Designing a minibinder for a HYR domain-containing protein

The target, a HYR domain-containing protein from unclassified Nitrosopumilales: MFPIGTTAVNCSVTDSYGNITEKSFLVTVEQEEFTVPTWVKNIAGYWCGEEIEDSAFIQAIQYLITTNVIVIPPTNSTSTEIQPIPSWIKNTACWWSSGTITDGDFIKGIEYLVKQGIIQV

The starting binder, 82 residues long: SSEDSEEVKEAIIKLAKKILKLIKFLSKLYDKLIKRAAKKGDEAKAEKLKKAAEQTLEEIGDFLDKKIKKIRKKAKEDDDDD

The two are predicted to dock like this:
Amino acid sequence: MFPIGTTAVNCSVTDSYGNITEKSFLVTVEQEEFTVPTWVKNIAGYWCGEEIEDSAFIQAIQYLITTNVIVIPPTNSTSTEIQPIPSWIKNTACWWSSGTITDGDFIKGIEYLVKQGIIQV
Amino acid sequence: SSEDSEEVKEAIIKLAKKILKLIKFLSKLYDKLIKRAAKKGDEAKAEKLKKAAEQTLEEIGDFLDKKIKKIRKKAKEDDDDD
């Protein structure tokens, strides 16, 4: 388990053209390791405002994860049961879209949905 | 020794297909939202949604381009052409 803090990932890469792309990414496990593009907040806002249905929100998140627009920690779910979305998840989306909570807090809500099988990825 | 390999092409195509599905989904979602706002006579909301859709699709295009460049760069580093 990676602790909260910085984990060094050595990506010192030199391409065939002699360019050194030094990405010793210190993967910081604070807030920014799970950055989410700002435009995704619009989708959460539409869901919070009940402008899109739960199913549309879930499908949006599934596409965003499978395209790696949203990156989540490795999460495994074997549930195939269709479960209702807990109301606190929508509250989380509302708080995230308004900037009240961090990207990381939102991602934890998404992790829960994946663990429960509500989001299938 | 500078052209995309079959493995690189396959990776790019696989990514592009996933991104196209995302784009198609988002286009339908925004179209529905825009039409609903227009039916309610809320032209300001309809215009704001149209601009959000355009911005979103532009940013997804930029994301795809960056990912393709990373795929090509990694493949060259793995091949060690000499």

The site is mostly helical, offering target W39, N42, I43, Y46, A56, Q59, A60, Y63, L64, T66 and T67, with E51, I52, N68 and V69 in loops. The binder lays two helices against it. All structures and binding outcomes here come from computation, not measurement.

1. Say we change the starting binder from K to R at position 9, K to A at 21, T to A at 56 and F to H at 63. Is predicted binding gained, lost or unchanged? Gained. In helix 2, H63 keeps phenylalanine's contacts with target N68 and V69 and adds a hydrogen bond to the target's T67 backbone, so a polar ring may suit this edge. The new alanines still touch target Y63 and W39, binder Y30 reaches target I43, and R9 makes no steady contact. No single mutation can be credited, and all four carry forward.

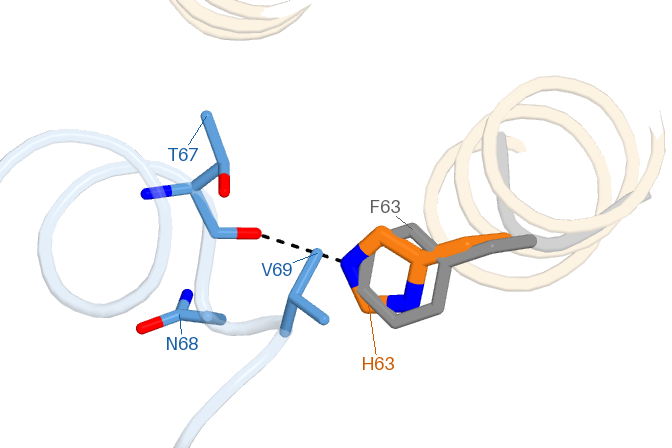
F to H at 63 beside target T67, N68 and V69, with old side chains gray, new ones orange and target residues blue. Dashes in these pictures mark polar contacts in a single prediction; the text counts only contacts that most of the models share.

2. Would a candidate with I to T at position 23, Y to H at 30 and K to M at 67 be predicted to beat the best design so far? Probably not; it falls far short. H30, in helix 1, still stays hydrogen-bonded to target Y46 but no longer reaches target I43. The binder shifts, gaining some contacts while its L22 leaves target L64 and its F25 leaves target A56. Positions 23 and 67 hardly touch the target, so the cause is unclear.

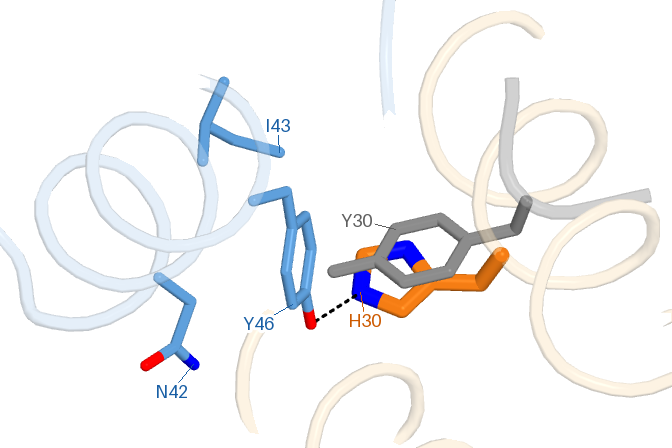
Y to H at 30, with target N42, I43 and Y46.

3. Is the combination of A to G at position 21, L to V at 33, R to Q at 36 and K to Y at 45 predicted to enhance affinity, reduce it or be neutral? It reduces it sharply, and no reliable complex emerges. Binder L33 had rested against target Y46, E51 and I52, while R36 bonded to the E51 backbone and K45 paired with its charge. Shortening the leucine and removing both positive charges plausibly unfastens this end of the interface.

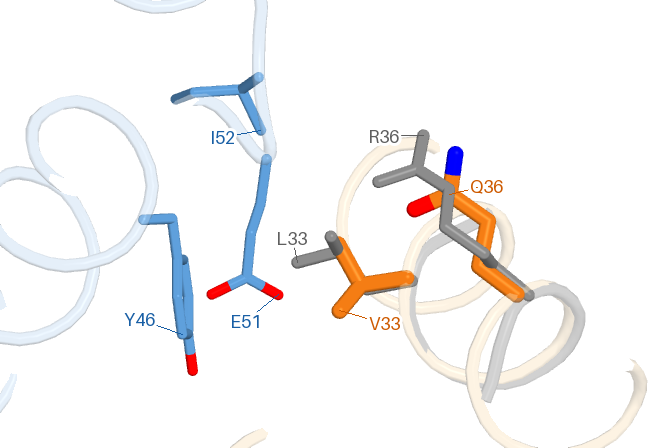
L to V at 33 and R to Q at 36, laid onto the earlier pose near target Y46, E51 and I52.

4. Do E to Q at position 59, I to K at 60 and K to H at 67 cost any predicted binding? Yes, a great deal, and the binder's placement becomes uncertain. Binder E59 and I60 both lay against target W39, whereas K67 only grazed target N68. The likeliest trouble is putting a charged lysine where a hydrophobic side chain covered the tryptophan.

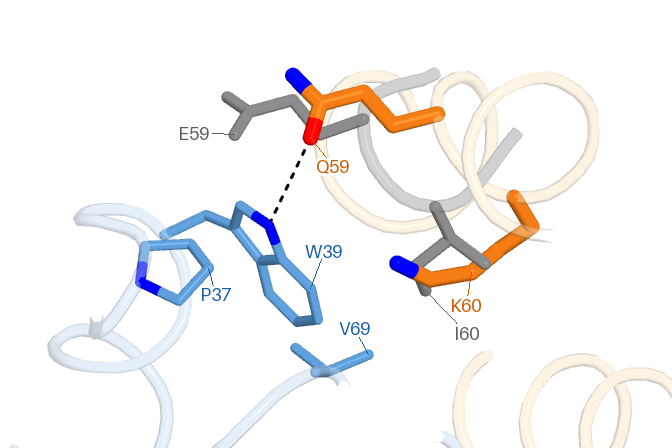
I to K at 60 and E to Q at 59, with target P37, W39 and V69.

5. In the model, do A to V at position 21, L to S at 29 and E to V at 59 tighten or loosen the complex? They loosen it greatly, leaving no trustworthy binding mode. Binder L29 had covered target Y46 and I52, a greasy patch that small, polar serine would probably leave unfilled. The valines, which replace residues touching target Y63 and W39, also favor helices less.

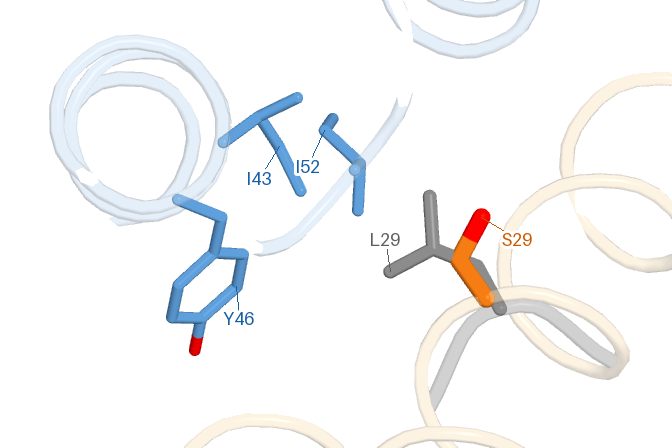
L to S at 29, laid onto the earlier pose beside target I43, Y46 and I52.

6. Say we introduce K to R at position 45, K to E at 48, E to G at 59 and D to A at 80. What happens to predicted binding? It gains. In helix 2, R45 preserves the salt bridge to target E51, and arginine offers a carboxylate more hydrogen-bond donors than lysine does. Yet G59 now only skims target W39, binder Y30 loses target I43, and positions 48 and 80 make no steady contact. The contacts do not explain the gain, but all four mutations are kept.

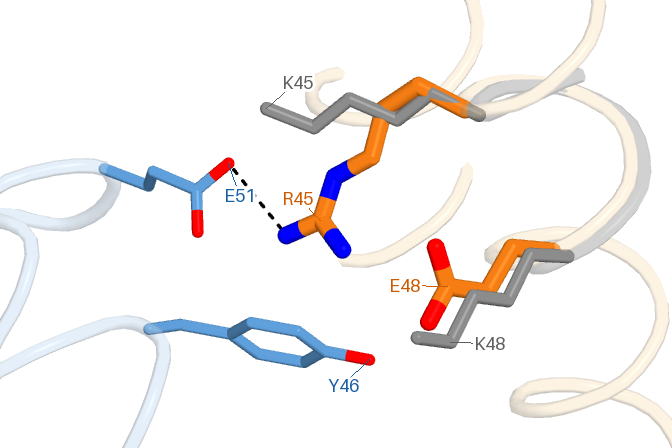
K to R at 45 and K to E at 48, with target Y46 and E51.

7. Would F to Y at position 25, Y to H at 30 and E to K at 54 be expected to beat the best design so far? Most likely, yes. In helix 1, Y25 keeps its ring against target Q59, A60 and Y63 and trades packing on target A56 for a hydrogen bond to its backbone, presumably through the added hydroxyl. H30 holds target Y46 as tyrosine did, so histidine alone seems unlikely to explain candidate 2. K54 has no steady partner, but neighboring Q55 now bonds to target N42, and binder L33 picks up target I52. All three mutations carry forward.

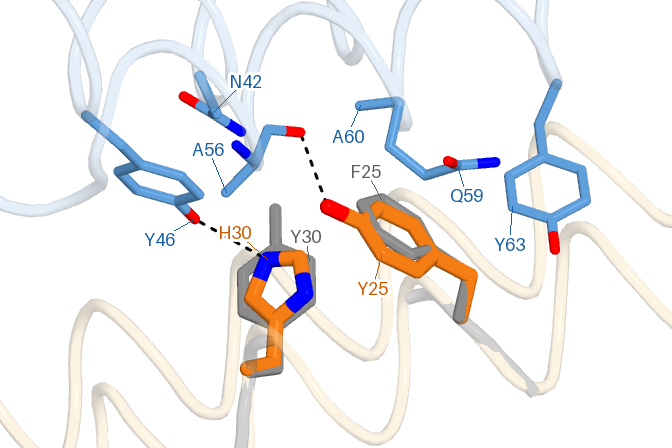
F to Y at 25 and Y to H at 30, with target N42, Y46, A56, Q59, A60 and Y63.

8. How does the model class Y to F at position 25, Q to E at 55, A to T at 56 and H to Y at 63? As strongly affinity-reducing. Binder F25 still packs but has no hydroxyl for the target's A56 backbone, and E55 drops the bond to target N42. Binder T56 keeps touching target W39, while L26 loses it. The new tyrosine adds a bond to the target's N68 backbone, apparently too little compensation.

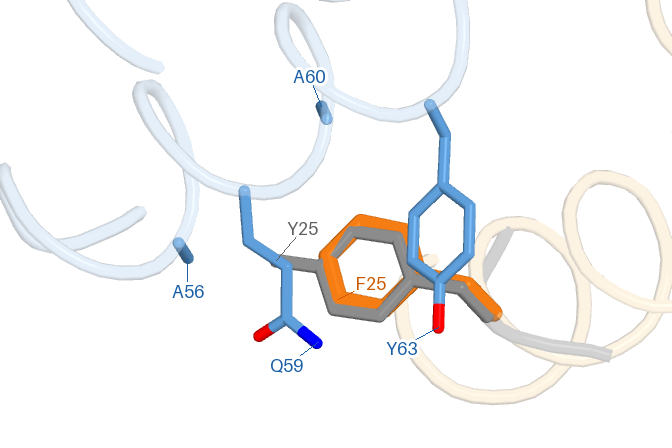
Y to F at 25, with target A56, Q59, A60 and Y63.

9. Is there a predicted cost to D to N at position 4, Y to F at 25 and L to M at 26? Yes, a large one. The bond to the target's A56 backbone goes again, and M26 touches only target I43, where leucine also reached W39. The binder shifts and its Q55 releases target N42. With position 4 making no steady contact, the two helix 1 mutations are the likelier causes.

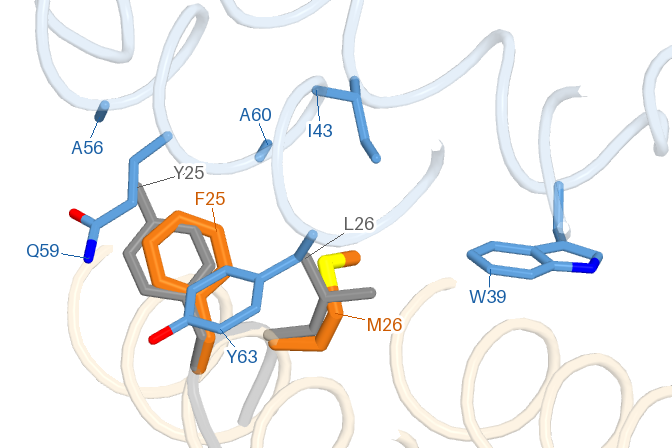
Y to F at 25 and L to M at 26, with target W39, I43, A56, Q59, A60 and Y63.

10. Do L to M at position 33, A to T at 56, D to K at 65 and R to N at 72 tighten or loosen the modelled complex? They loosen it considerably. Binder M33 and T56 keep the old partners, and positions 65 and 72 have no steady ones. However, binder L26 loses target W39 and L29 loses target Y46. Altered side-chain shapes may disturb their neighbors' fit, though the starting design accommodated T56 with L26 on W39.

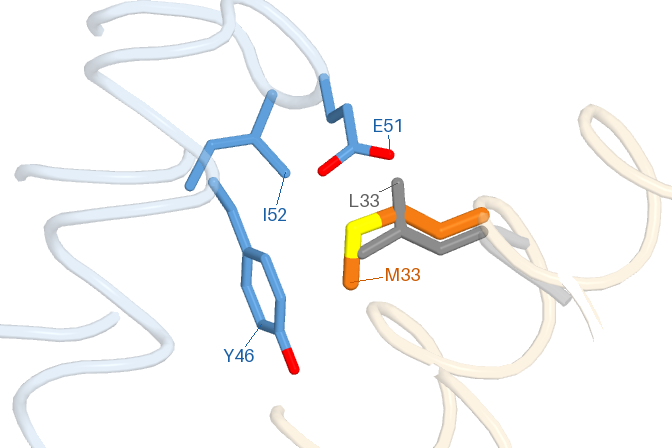
L to M at 33, with target Y46, E51 and I52.

11. Say we make L to G at position 15, A to M at 52 and Q to N at 55. Gain, loss or no real change in the prediction? A heavy loss, with no dependable docking. Binder A52 and Q55 both met target N42; methionine may crowd it, and the shorter asparagine may not reach it. L15 only brushed target T67, but glycine could destabilize helix 1.

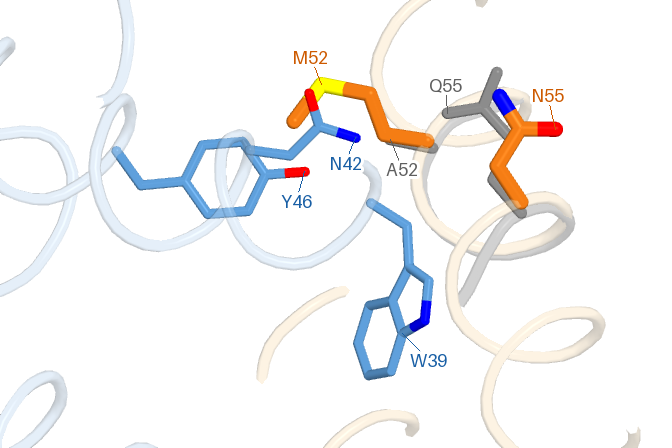
Q to N at 55 and A to M at 52, laid onto the earlier pose near target W39, N42 and Y46.

12. Would E to Q at position 7, A to D at 16, D to N at 31 and K to S at 70 be predicted to beat the best design so far? Probably not; they come out about even. None of these binder positions steadily touches the target before or after, which likely explains the tolerance. The mutations are not kept.

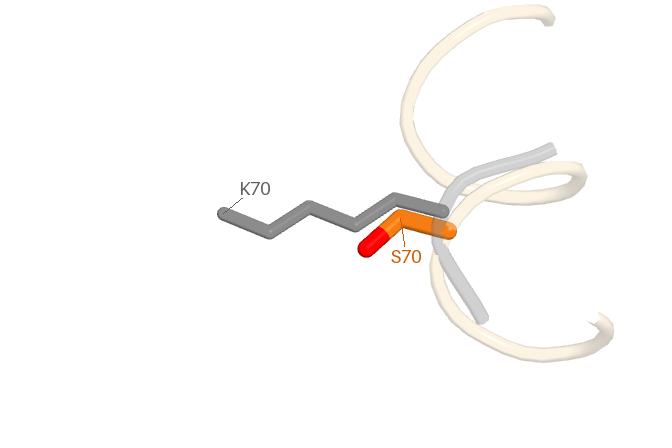
K to S at 70, with no target residue near enough to draw.

13. Are Y to F at position 25, L to M at 26, A to T at 56 and G to A at 59 together predicted to enhance affinity, reduce it or be neutral? They reduce it. Binder T56 and A59 both lie against target W39, but M26 leaves it. The hydrogen bonds to target A56 and N42 disappear, and binder H63 loses target N68. Added packing at 59 seems not to repay these losses.

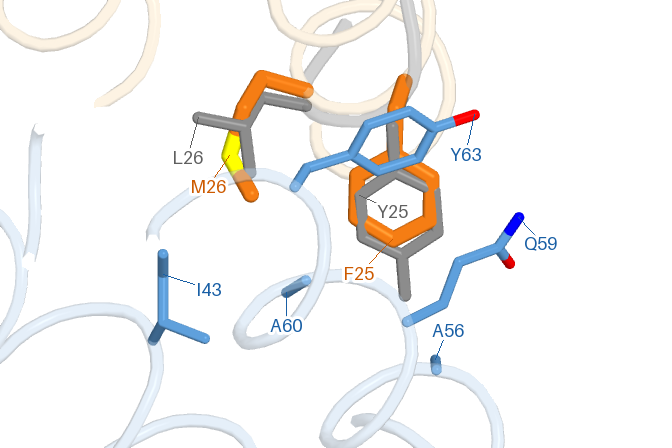
Y to F at 25 and L to M at 26 near target I43, A56, Q59, A60 and Y63, with the old binder laid onto the new pose.

14. Do K to H at position 18, Y to L at 25 and R to N at 36 cost predicted binding? Yes, severely. Binder L25 still meets target Q59, A60 and Y63 but cannot bond to the A56 backbone, and N36, probably too short, loses target E51. H18 remains peripheral. Elsewhere, binder L22, L33 and Q55 let go of target T67, I52 and N42, respectively.

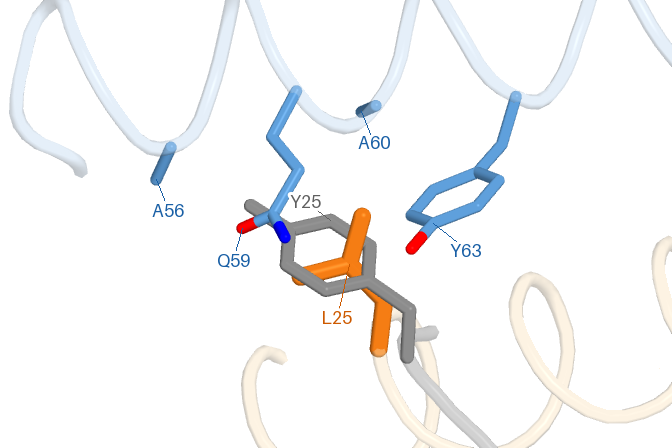
Y to L at 25, with target A56, Q59, A60 and Y63.

15. In the model, do K to R at position 18, L to I at 26, R to K at 45 and A to R at 52 tighten or loosen the complex? They loosen it markedly. Binder I26 loses target W39 and only grazes I43, suggesting that leucine's shape matters. K45 keeps the salt bridge and R18 stays marginal. Bulky R52 adds contact with target Y46, but the binder shifts, losing the L33 contact with target I52 and the Q55 bond to target N42.

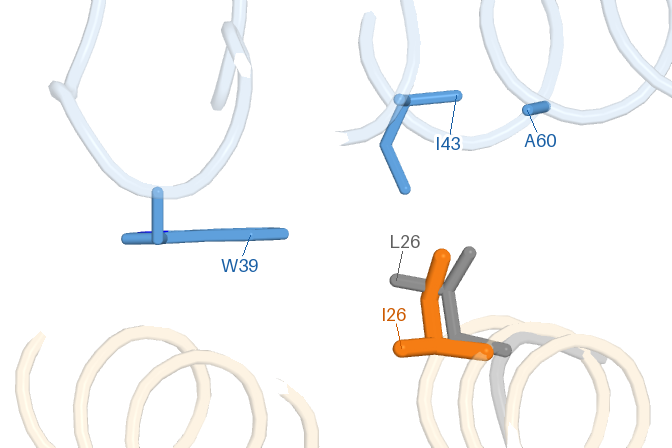
L to I at 26, with target W39, I43 and A60.

16. Say we try K to R at position 18, L to N at 29, L to A at 33 and A to L at 52. Does predicted binding rise, fall or hold? It falls. The binder adopts a different pose in which none of the four steadily touches the target. Removing both leucines that covered target Y46 and I52 plausibly removes a hydrophobic anchor.

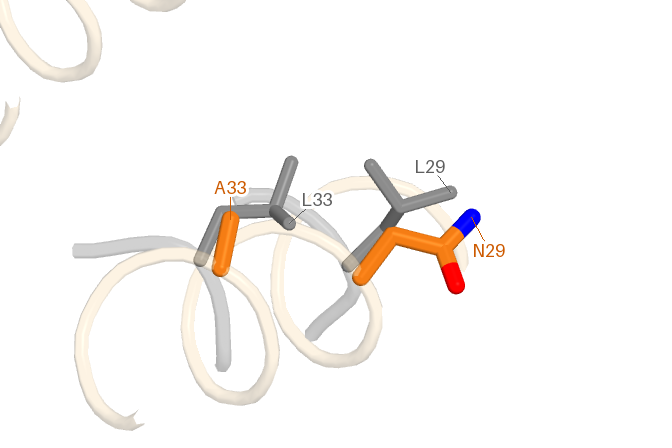
L to A at 33 and L to N at 29, with the old binder laid onto the new pose and no target residue near enough to draw.

The best design overall is candidate 7, which includes the mutations of candidates 1 and 6. It has a confidently modelled interface and is predicted to bind far better than the start: SSEDSEEVREAIIKLAKKILALIKYLSKLHDKLIKRAAKKGDEARAEELKKAAKQALEGIGDHLDKKIKKIRKKAKEDDADD

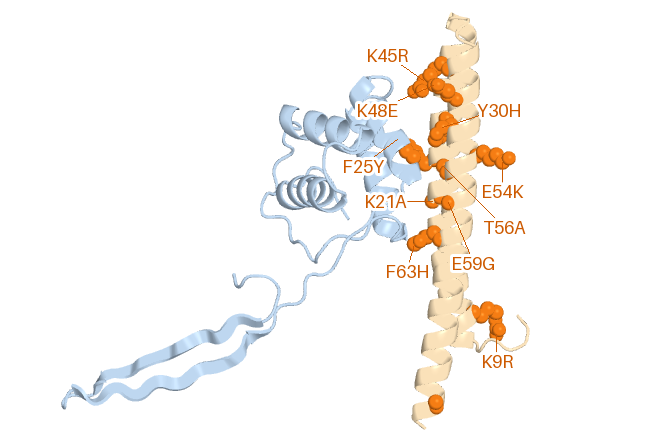
The final complex, with the target pale blue, the binder pale orange and side chains that differ from the start as orange spheres.

What does this target want from a binder? The predictions favor a hydrophobic stripe along helix 1: L22 against target Y63, L64 and T67, L26 against W39 and I43, and L29 and L33 against Y46 and I52. From helix 2, I60 helps cover target W39, with small alanines at binder positions 52 and 56.

Around that stripe, they favor polar groups with the right reach: Y25 for the target's A56 backbone, H30 or a tyrosine for Y46, R36 and a positive residue at 45 for E51, Q55 for N42, and H63 for the T67 backbone.

They disfavor removing the hydroxyl at binder position 25, reshaping L26, shrinking L29 or L33, charging position 60, and enlarging 52 or 56. Because mutations always came in groups, each of these preferences remains an inference.